Client: What is the target, and where does the binder sit?

Consultant: It is a YlbF family regulator, possibly one domain of it. The site is mostly helical, a hydrophobic stretch bordered by charged residues and loops. All structures and outcomes here are computed rather than measured.

Client: These are the sequences.

Target: MYSTMTNVDILQEVYDFSDFITSSEVFLHYIETKRALEKNRDAQRMITHFQALKEKYEEVQRFGKYHPDFDKVTKEVREWKRKVDTNLFVSEFKKAEEELNQLLVEISQIVANAVSTHIKVPTGNPFFDQGGCGTGGCGSGGGCGCSTKKK

Starting two-helix minibinder: SSSPRNKLAVAIVEALAELQIQVQLDSEKYFGDRDDPKFREERKKAWYEWVESVREELEKQDQ

Folding the sequences together gives this model.
Amino acid sequence: MYSTMTNVDILQEVYDFSDFITSSEVFLHYIETKRALEKNRDAQRMITHFQALKEKYEEVQRFGKYHPDFDKVTKEVREWKRKVDTNLFVSEFKKAEEELNQLLVEISQIVANAVSTHIKVPTGNPFFDQGGCGTGGCGSGGGCGCSTKKK
Amino acid sequence: SSSPRNKLAVAIVEALAELQIQVQLDSEKYFGDRDDPKFREERKKAWYEWVESVREELEKQDQ
């Protein structure tokens, strides 16, 4: 019995697991905010403008500080990033994405830890990817250093 | 050649990796300072390597 679990049984368990995630409030909220952002013309126009401005910034950086537009373009990039980040549709999507990402990282770490405690989930944060801090530990008392990139 | 339990674990890890890749790519489309295609491939690679490390560890434990 234990050794006769079929491929059909395995697929069913994976589907049940996937359904658990994709029916969660966190996942549905992510989809809702993503769709709202995609449909909002003002937000999409701002994002498109910001992306074009970032391309100009990269061109200016190739010449460095001596480019006549260096200060102007750098300031524009900073100002437009703030405008994009404070747009209500963008900010709601960011919040929802952050919650979903945290949930998925936690689930992924639990699954990986069941296999081996030295397997680390890639988080997109190089500090966590080093395996130095370990378990969710930035909240355990001010000494962790996981957030060293603050101003 | 692997046990049904190990096949299930790998399938779950693959589904998680795929979902995480989708979520991170969507976020980067709108907010990332790193929308360079090479950097996107490096993130995908990190998740695929995570899946492989789980698969390899399970195979070691079965031996």
């Amino acid at each position: 019995m234990y050794s006769t679990m079929t491929n059909v049984d395995i697929l069913q368990e994976v589907y049940d697991f996937s359904d658990f995630i994709t029916s969660s409030e966190v996942f549905l909220h992510y989809i809702e905010t993503k769709r709202a952002l995609e449909k909002n013309r003002d937000a999409q126009r701002m994002i498109t403008h910001f992306q074009a401005l970032k391309e100009k910034y990269e061109e200016v950086q190739r010449f460095g500080k001596y480019h006549p537009d260096f200060d102007k373009v750098t300031k524009e990039v900073r100002e437009w990033k703030r405008k994009v980040d404070t747009n209500l549709f963008v900010s709601e999507f960011k919040k929802a994405e952050e919650e979903l990402n945290q949930l998925l990282v936690e689930i992924s770490q639990i699954v990986a830890n069941a296999v081996s405690t030295h397997i680390k989930v890639p988080t997109g944060n190089p500090f966590f990817d080093q395996g130095g801090c370990g378990t969710g530990g930035c909240g355990s008392g001010g000494g962790c250093g996981c957030s060293t990139k603050k101003k | 050649s692997s046990s049904p339990r190990n096949k299930l674990a790998v399938a779950i890890v693959e589904a998680l990796a795929e979902l995480q890749i989708q979520v991170q790519l969507d976020s980067e489309k709108y907010f990332g300072d790193r929308d360079d295609p090479k950097f996107r491939e490096e993130r995908k690679k990190a998740w695929y390597e995570w899946v492989e490390s789980v698969r390899e560890e399970l195979e070691k434990q079965d031996q």

Each mutant is compared with the baseline, the best design so far. What do binder edits D26M and L58N do?

Consultant: D26 forms a salt bridge with target K34, and L58 packs on target V115. The pair is computed to be strongly unfavorable. Both contacts persist, but the bridge goes, and polar asparagine probably suits valine poorly.

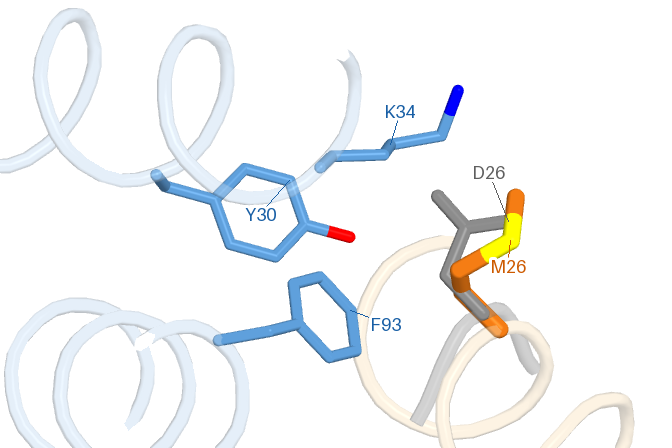
D26M, with the old side chain gray, the new one orange, and target Y30, K34 and F93 blue. The close-ups each come from a single predicted structure, whose polar contacts are dashed; a bond that most other predictions lack is treated as absent in the text.

Client: What about L8I and E57R?

Consultant: L8 touches target I10, while E57 lies against target V115, S116 and I119. This mutant is computed to be very unfavorable. I8 adds target M5 and E13, but R57 finds no steady partner. The binder shifts, losing packing on target V111 and P122, a likely cause.

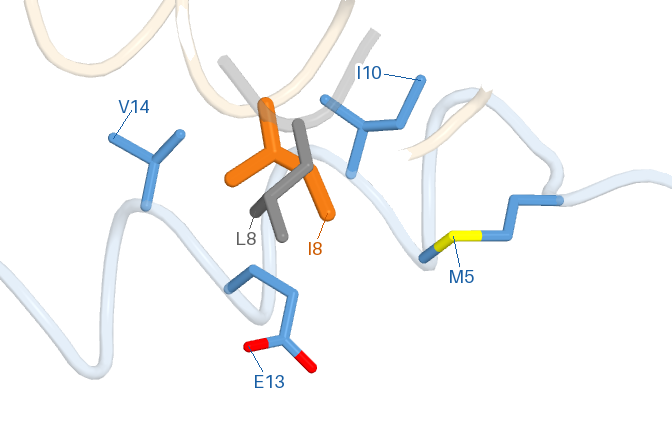
L8I beside target M5, I10, E13 and V14.

Client: And D26A with E57S?

Consultant: These replace the bridge to target K34 and the side chain beside target V115. The result is computed to be neutral. Both small residues only graze the target, so neither original seems essential, though new contacts elsewhere may compensate.

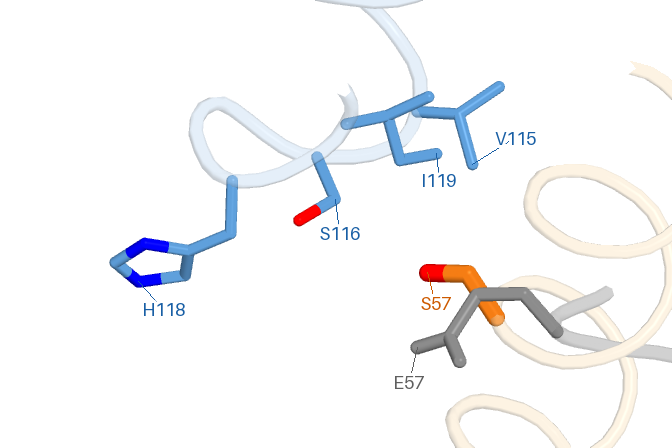
E57S near target V115, S116 and I119.

Client: How do K7F, Y30S, D33F and S53F fare?

Consultant: Binder K7 rests on target I10, while binder Y30, D33 and S53 brush target I47, K54 and I119, respectively. The set is computed to be unfavorable. F7 keeps I10, F33 makes a backbone hydrogen bond with K54, and F53 packs on I119. The pose moves, but the contacts identify no culprit.

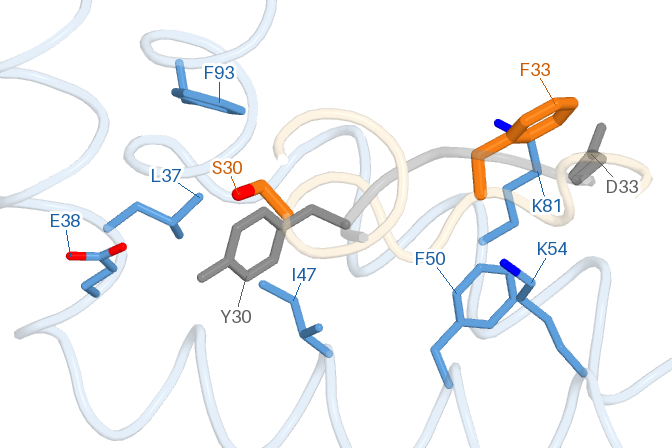
Y30S and D33F with target L37, I47, K54 and K81.

Client: What of A11E, L19F, D33I and L58F?

Consultant: A11 and D33 skim target V14 and K81, L19 packs on target I21 and L104, and L58 on V115. Together they are computed to be highly unfavorable. F19 adds target F27 and I33 packs on K81, but binder L16 loses target V111. Crowding, or E11's charge against target I10 and V14, could be responsible.

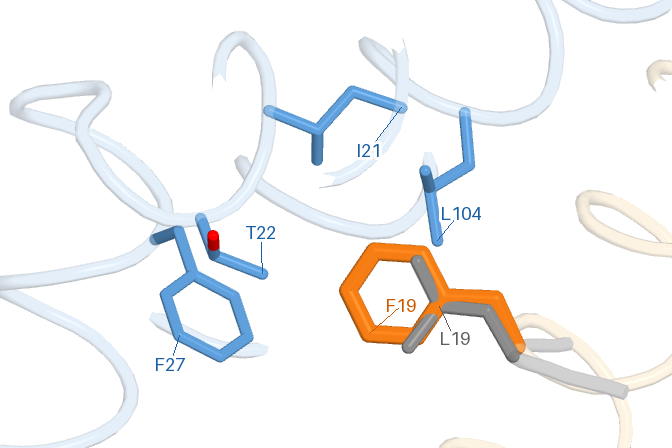
L19F among target I21, F27 and L104.

Client: Suppose we make I12W and E57L?

Consultant: I12 nestles against target V14, F17 and V111, and E57 against V115, S116 and I119. That is computed to be strongly unfavorable. L57 keeps its partners, but W12 and binder L16 both lose V111, suggesting tryptophan is too bulky here.

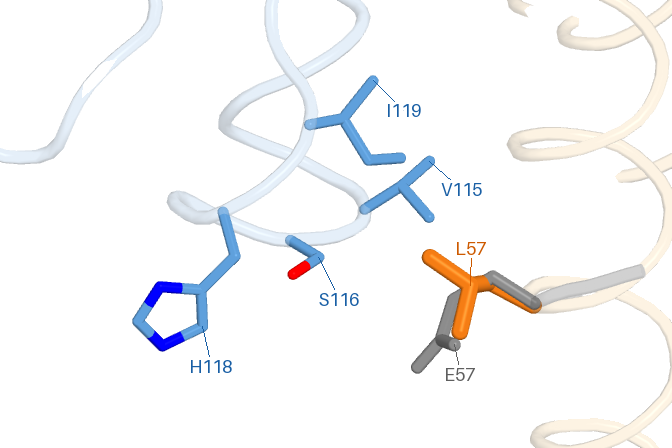
E57L alongside target V115, S116 and I119.

Client: And Y30S, W50Q, E57F and L58W?

Consultant: Binder Y30 has only light contacts, W50 covers target S108, A112, V121 and P122, and E57 and L58 share target V115. The combination is computed to be very unfavorable, with no reliable binding position. Losing tryptophan's broad nonpolar face is a plausible, unisolated cause.

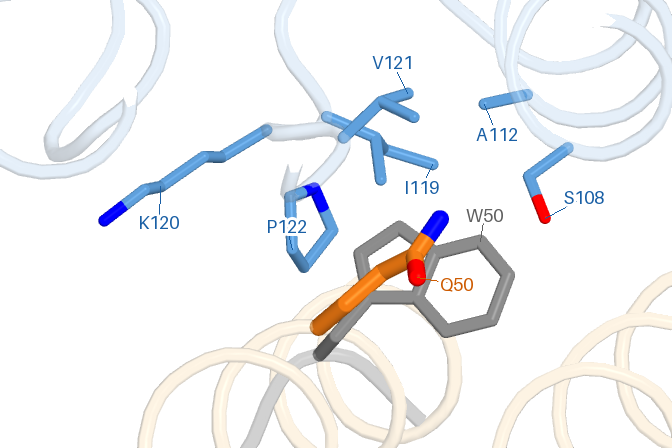
W50Q with target S108, A112, V121 and P122.

Client: What happens with L8S and S53L?

Consultant: L8 packs on target I10, and S53 hardly reaches target I119. The change is computed to be neutral. L53 stays peripheral, while S8 hydrogen-bonds to target E13, perhaps offsetting the lost packing.

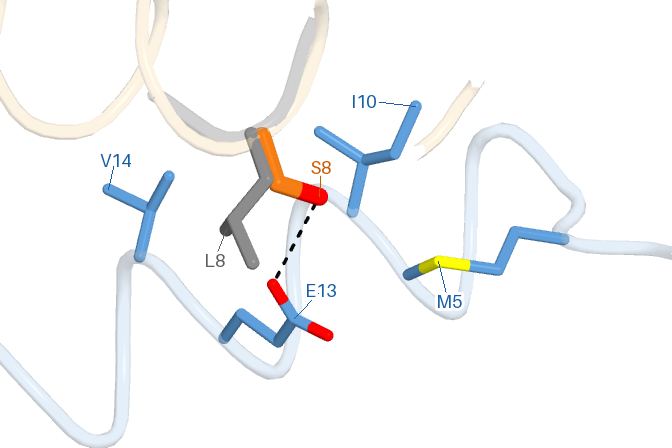
L8S near target I10 and E13.

Client: How about L8Y, L16M, G32A and E57I?

Consultant: L8 meets target I10, and L16 sits among target F17, I107, S108 and V111. Loop residue G32 makes a backbone hydrogen bond with target K54, and E57 flanks target S116. These are computed to be highly unfavorable. Y8 moves to target E13, M16 trades S108 and V111 for I21 and L104, A32 lets go, and I57 loses S116. The damage may be cumulative.

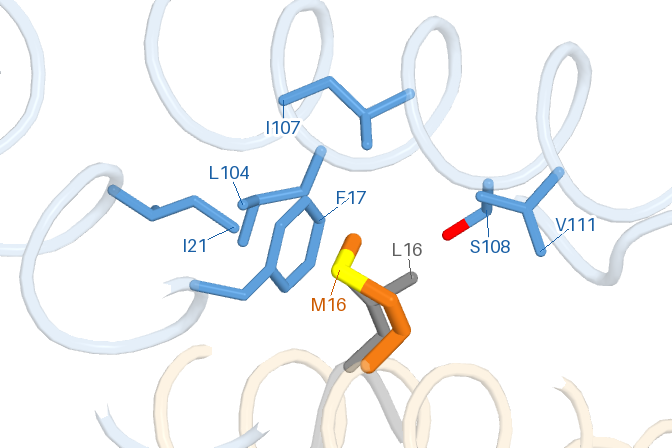
L16M amid target F17, I21, L104, I107 and V111.

Client: And L16G, V23P, D26R and R34K?

Consultant: L16 fills that same hydrophobic patch, V23 touches target Y30 and L100, D26 pairs with target K34, and binder R34 has no steady partner. The mutant is computed to be strongly unfavorable and cannot be placed with confidence. Glycine and proline probably destabilize the first helix, and arginine could repel target K34.

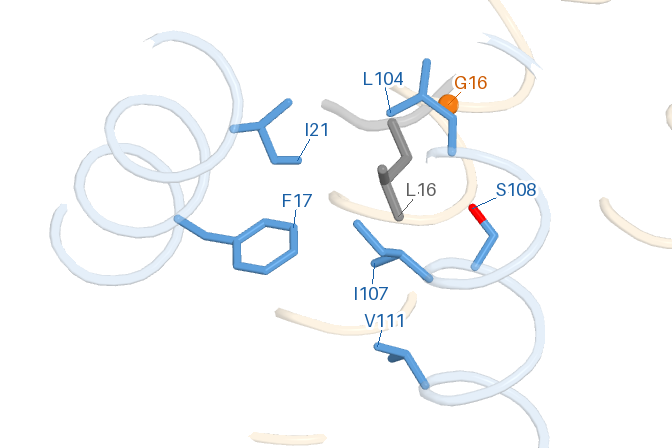
L16G facing target F17, I107, S108 and V111.

Client: What do S27A and Y30F do?

Consultant: S27 leans on target E97, and binder Y30 grazes target L37, E38 and I47. They are computed to be neutral. A27 keeps E97, and F30 packs on those three plus target F93, so neither hydroxyl appears necessary.

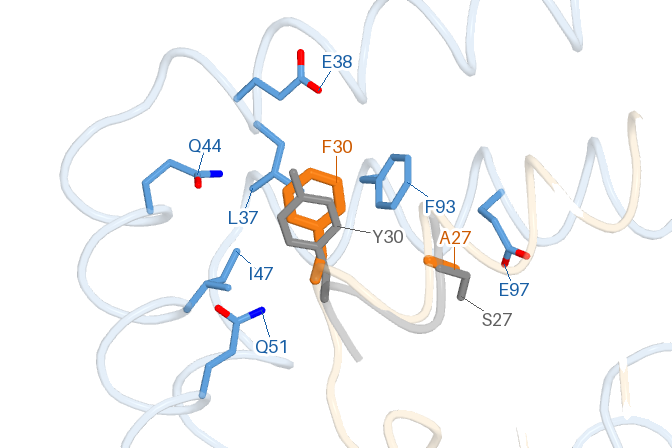
Y30F and S27A with target L37, I47, F93 and E97.

Client: What about P4I, K29L, F31V and L58F?

Consultant: P4 skims target M5 and I10, and K29 has no stable contact. F31 packs on target V90, F93 and K94, and L58 on V115. This set is computed to be very unfavorable, leaving the pose uncertain. Valine may be too short to replace the ring, though other edits could contribute.

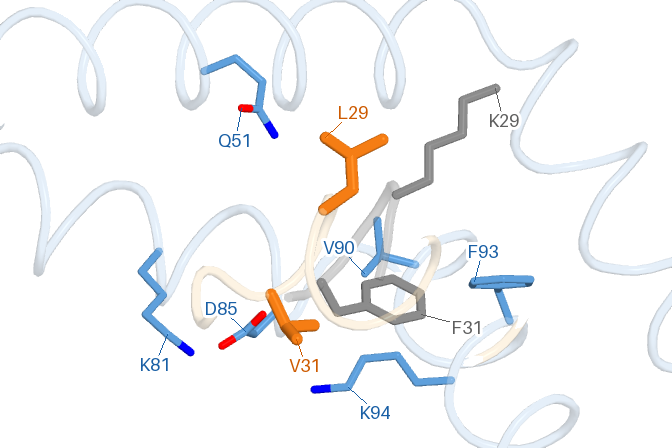
F31V and K29L with target Q51, V90, F93 and K94.

Client: And Q24N with F31Y?

Consultant: Q24 just reaches target G124, and F31 covers target V90, F93 and K94. The pair is computed to be neutral. N24 brushes target N101, while Y31 trades V90 for a hydrogen bond to target E97. Either ring seems acceptable.

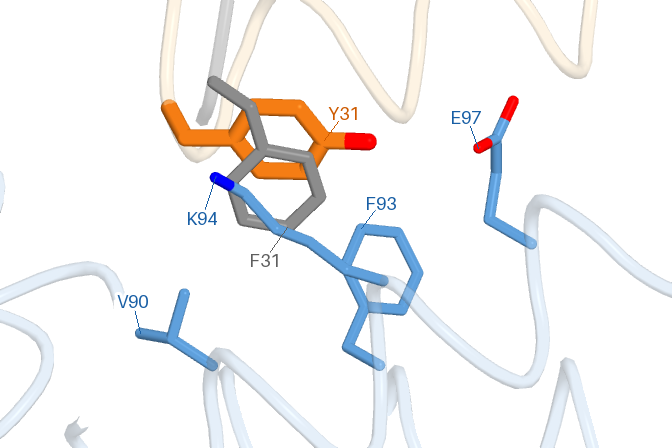
F31Y beside target V90, F93, K94 and E97.

Client: How do L8D and S27R fare?

Consultant: L8 contacts target I10, and S27 target E97. The outcome is computed to be unfavorable. R27 forms a salt bridge with E97 but approaches positive target K94, and D8 moves to target L11. The binder shifts and loses hydrophobic packing, which probably outweighs the bridge.

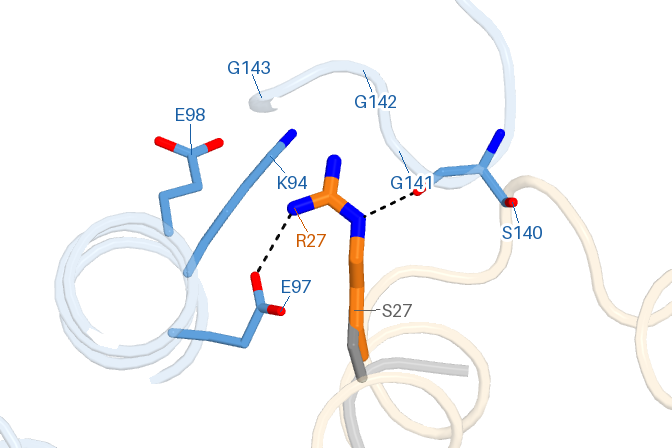
S27R near target K94, E97 and E98.

Client: What of A9L and E28Y?

Consultant: Both lie in the first helix, without steady target contacts. This mutant is computed to be favorable and becomes the baseline. L9 grazes target V115, Y28 finds no partner, and binder P4 and R5 now pack on target Y2. The helix's start may sit better, but the contacts explain little.

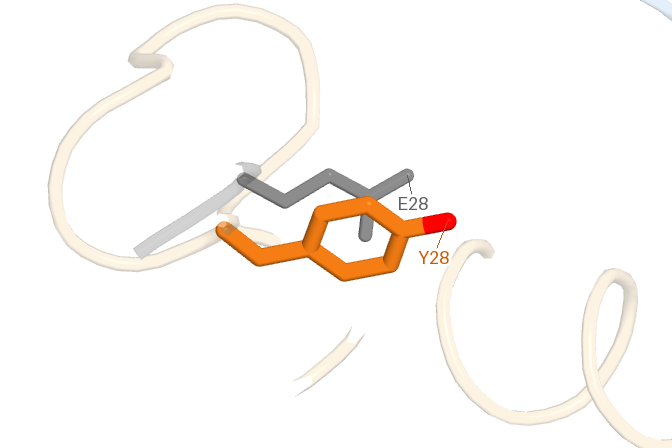
E28Y, with no target residue close enough to draw.

Client: And I12M, V23R, F31Y and S53E on that baseline?

Consultant: Here I12 touches target F17 and V111, V23 target Y30 and L100, and F31 target K94 and E97, while S53 skims I119. The edits are computed to be favorable and all carry forward. R23 keeps L100, forms a salt bridge with E97 and hydrogen-bonds to target N101. M12 keeps its partners, Y31 covers target V90, F93 and K94, and E53 packs on I119. Arginine's long stem and charged tip seem well suited, but no edit is isolated.

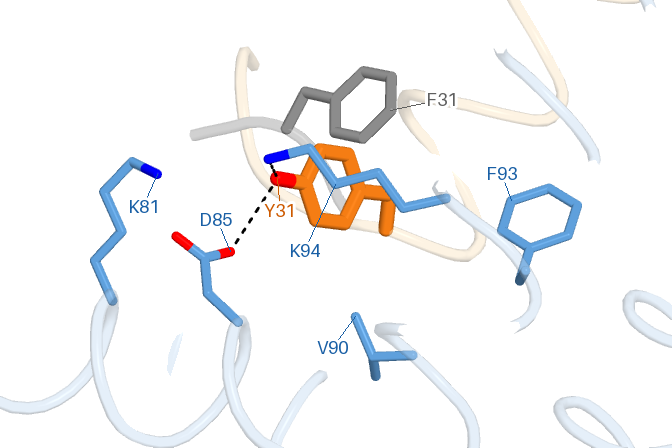
F31Y with target V90, F93 and K94, the old binder laid onto the new pose.

Client: What about L9W, R34D, D35Y and E57Y?

Consultant: L9 now packs on target V115, and E57 on V115, S116 and I119. In the binder's loop, R34 has no steady partner and D35 brushes target K54. The mutant is computed to be unfavorable. Y57 keeps its contacts, and neither new loop residue engages. W9 adds target V111 and A114, perhaps displacing binder M12 from V111 and binder R5 from its hydrogen bond to A114.

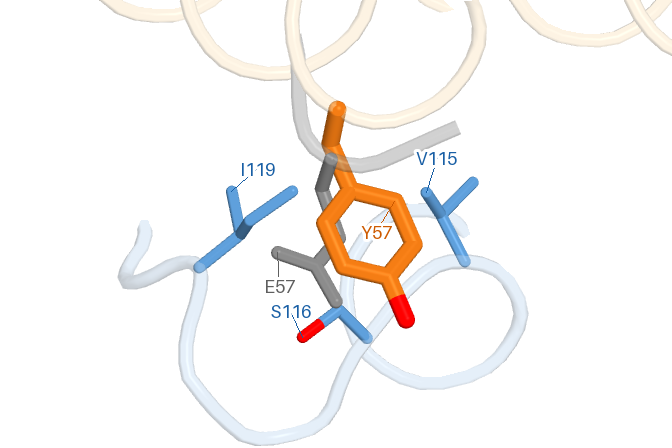
E57Y against target V115, S116 and I119.

Client: Which design is best overall?

Consultant: The one carrying A9L, I12M, V23R, E28Y, F31Y and S53E. It is computed to be far more favorable than the start, with a confidently predicted interface.

Final sequence: SSSPRNKLLVAMVEALAELQIQRQLDSYKYYGDRDDPKFREERKKAWYEWVEEVREELEKQDQ

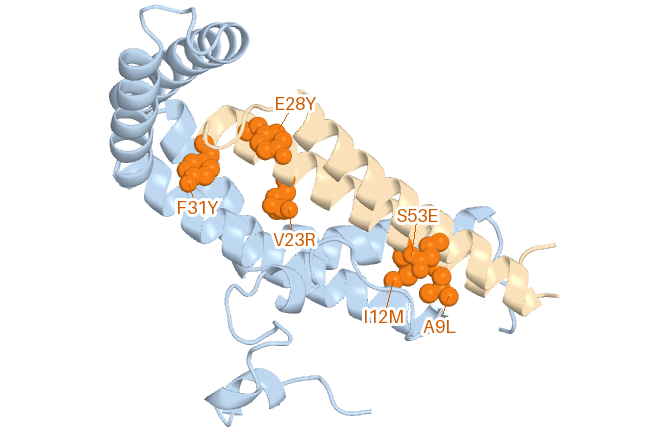
The final complex, target pale blue and binder pale orange, with side chains that differ from the start as orange spheres.

Client: So what does this target want?

Consultant: The predictions favor medium-sized hydrophobic side chains at binder positions 12, 16 and 19, covering target F17, I21, L104 and V111, and leucines at 9 and 58 against V115. They favor tryptophan at 50 over target V121 and P122, an aromatic ring at 31 against target F93 and K94, and arginine at 23 reaching target E97 and N101. Binder positions 8, 26 and 57 can accept certain small residues.

Most edits come in groups, so the warnings are tentative: avoid oversized rings at binder positions 9, 12 and 19, shrinking 31 or 50, and helix breakers in the first helix. Above all, preserve the packing around target V111, which many unfavorable mutants weaken.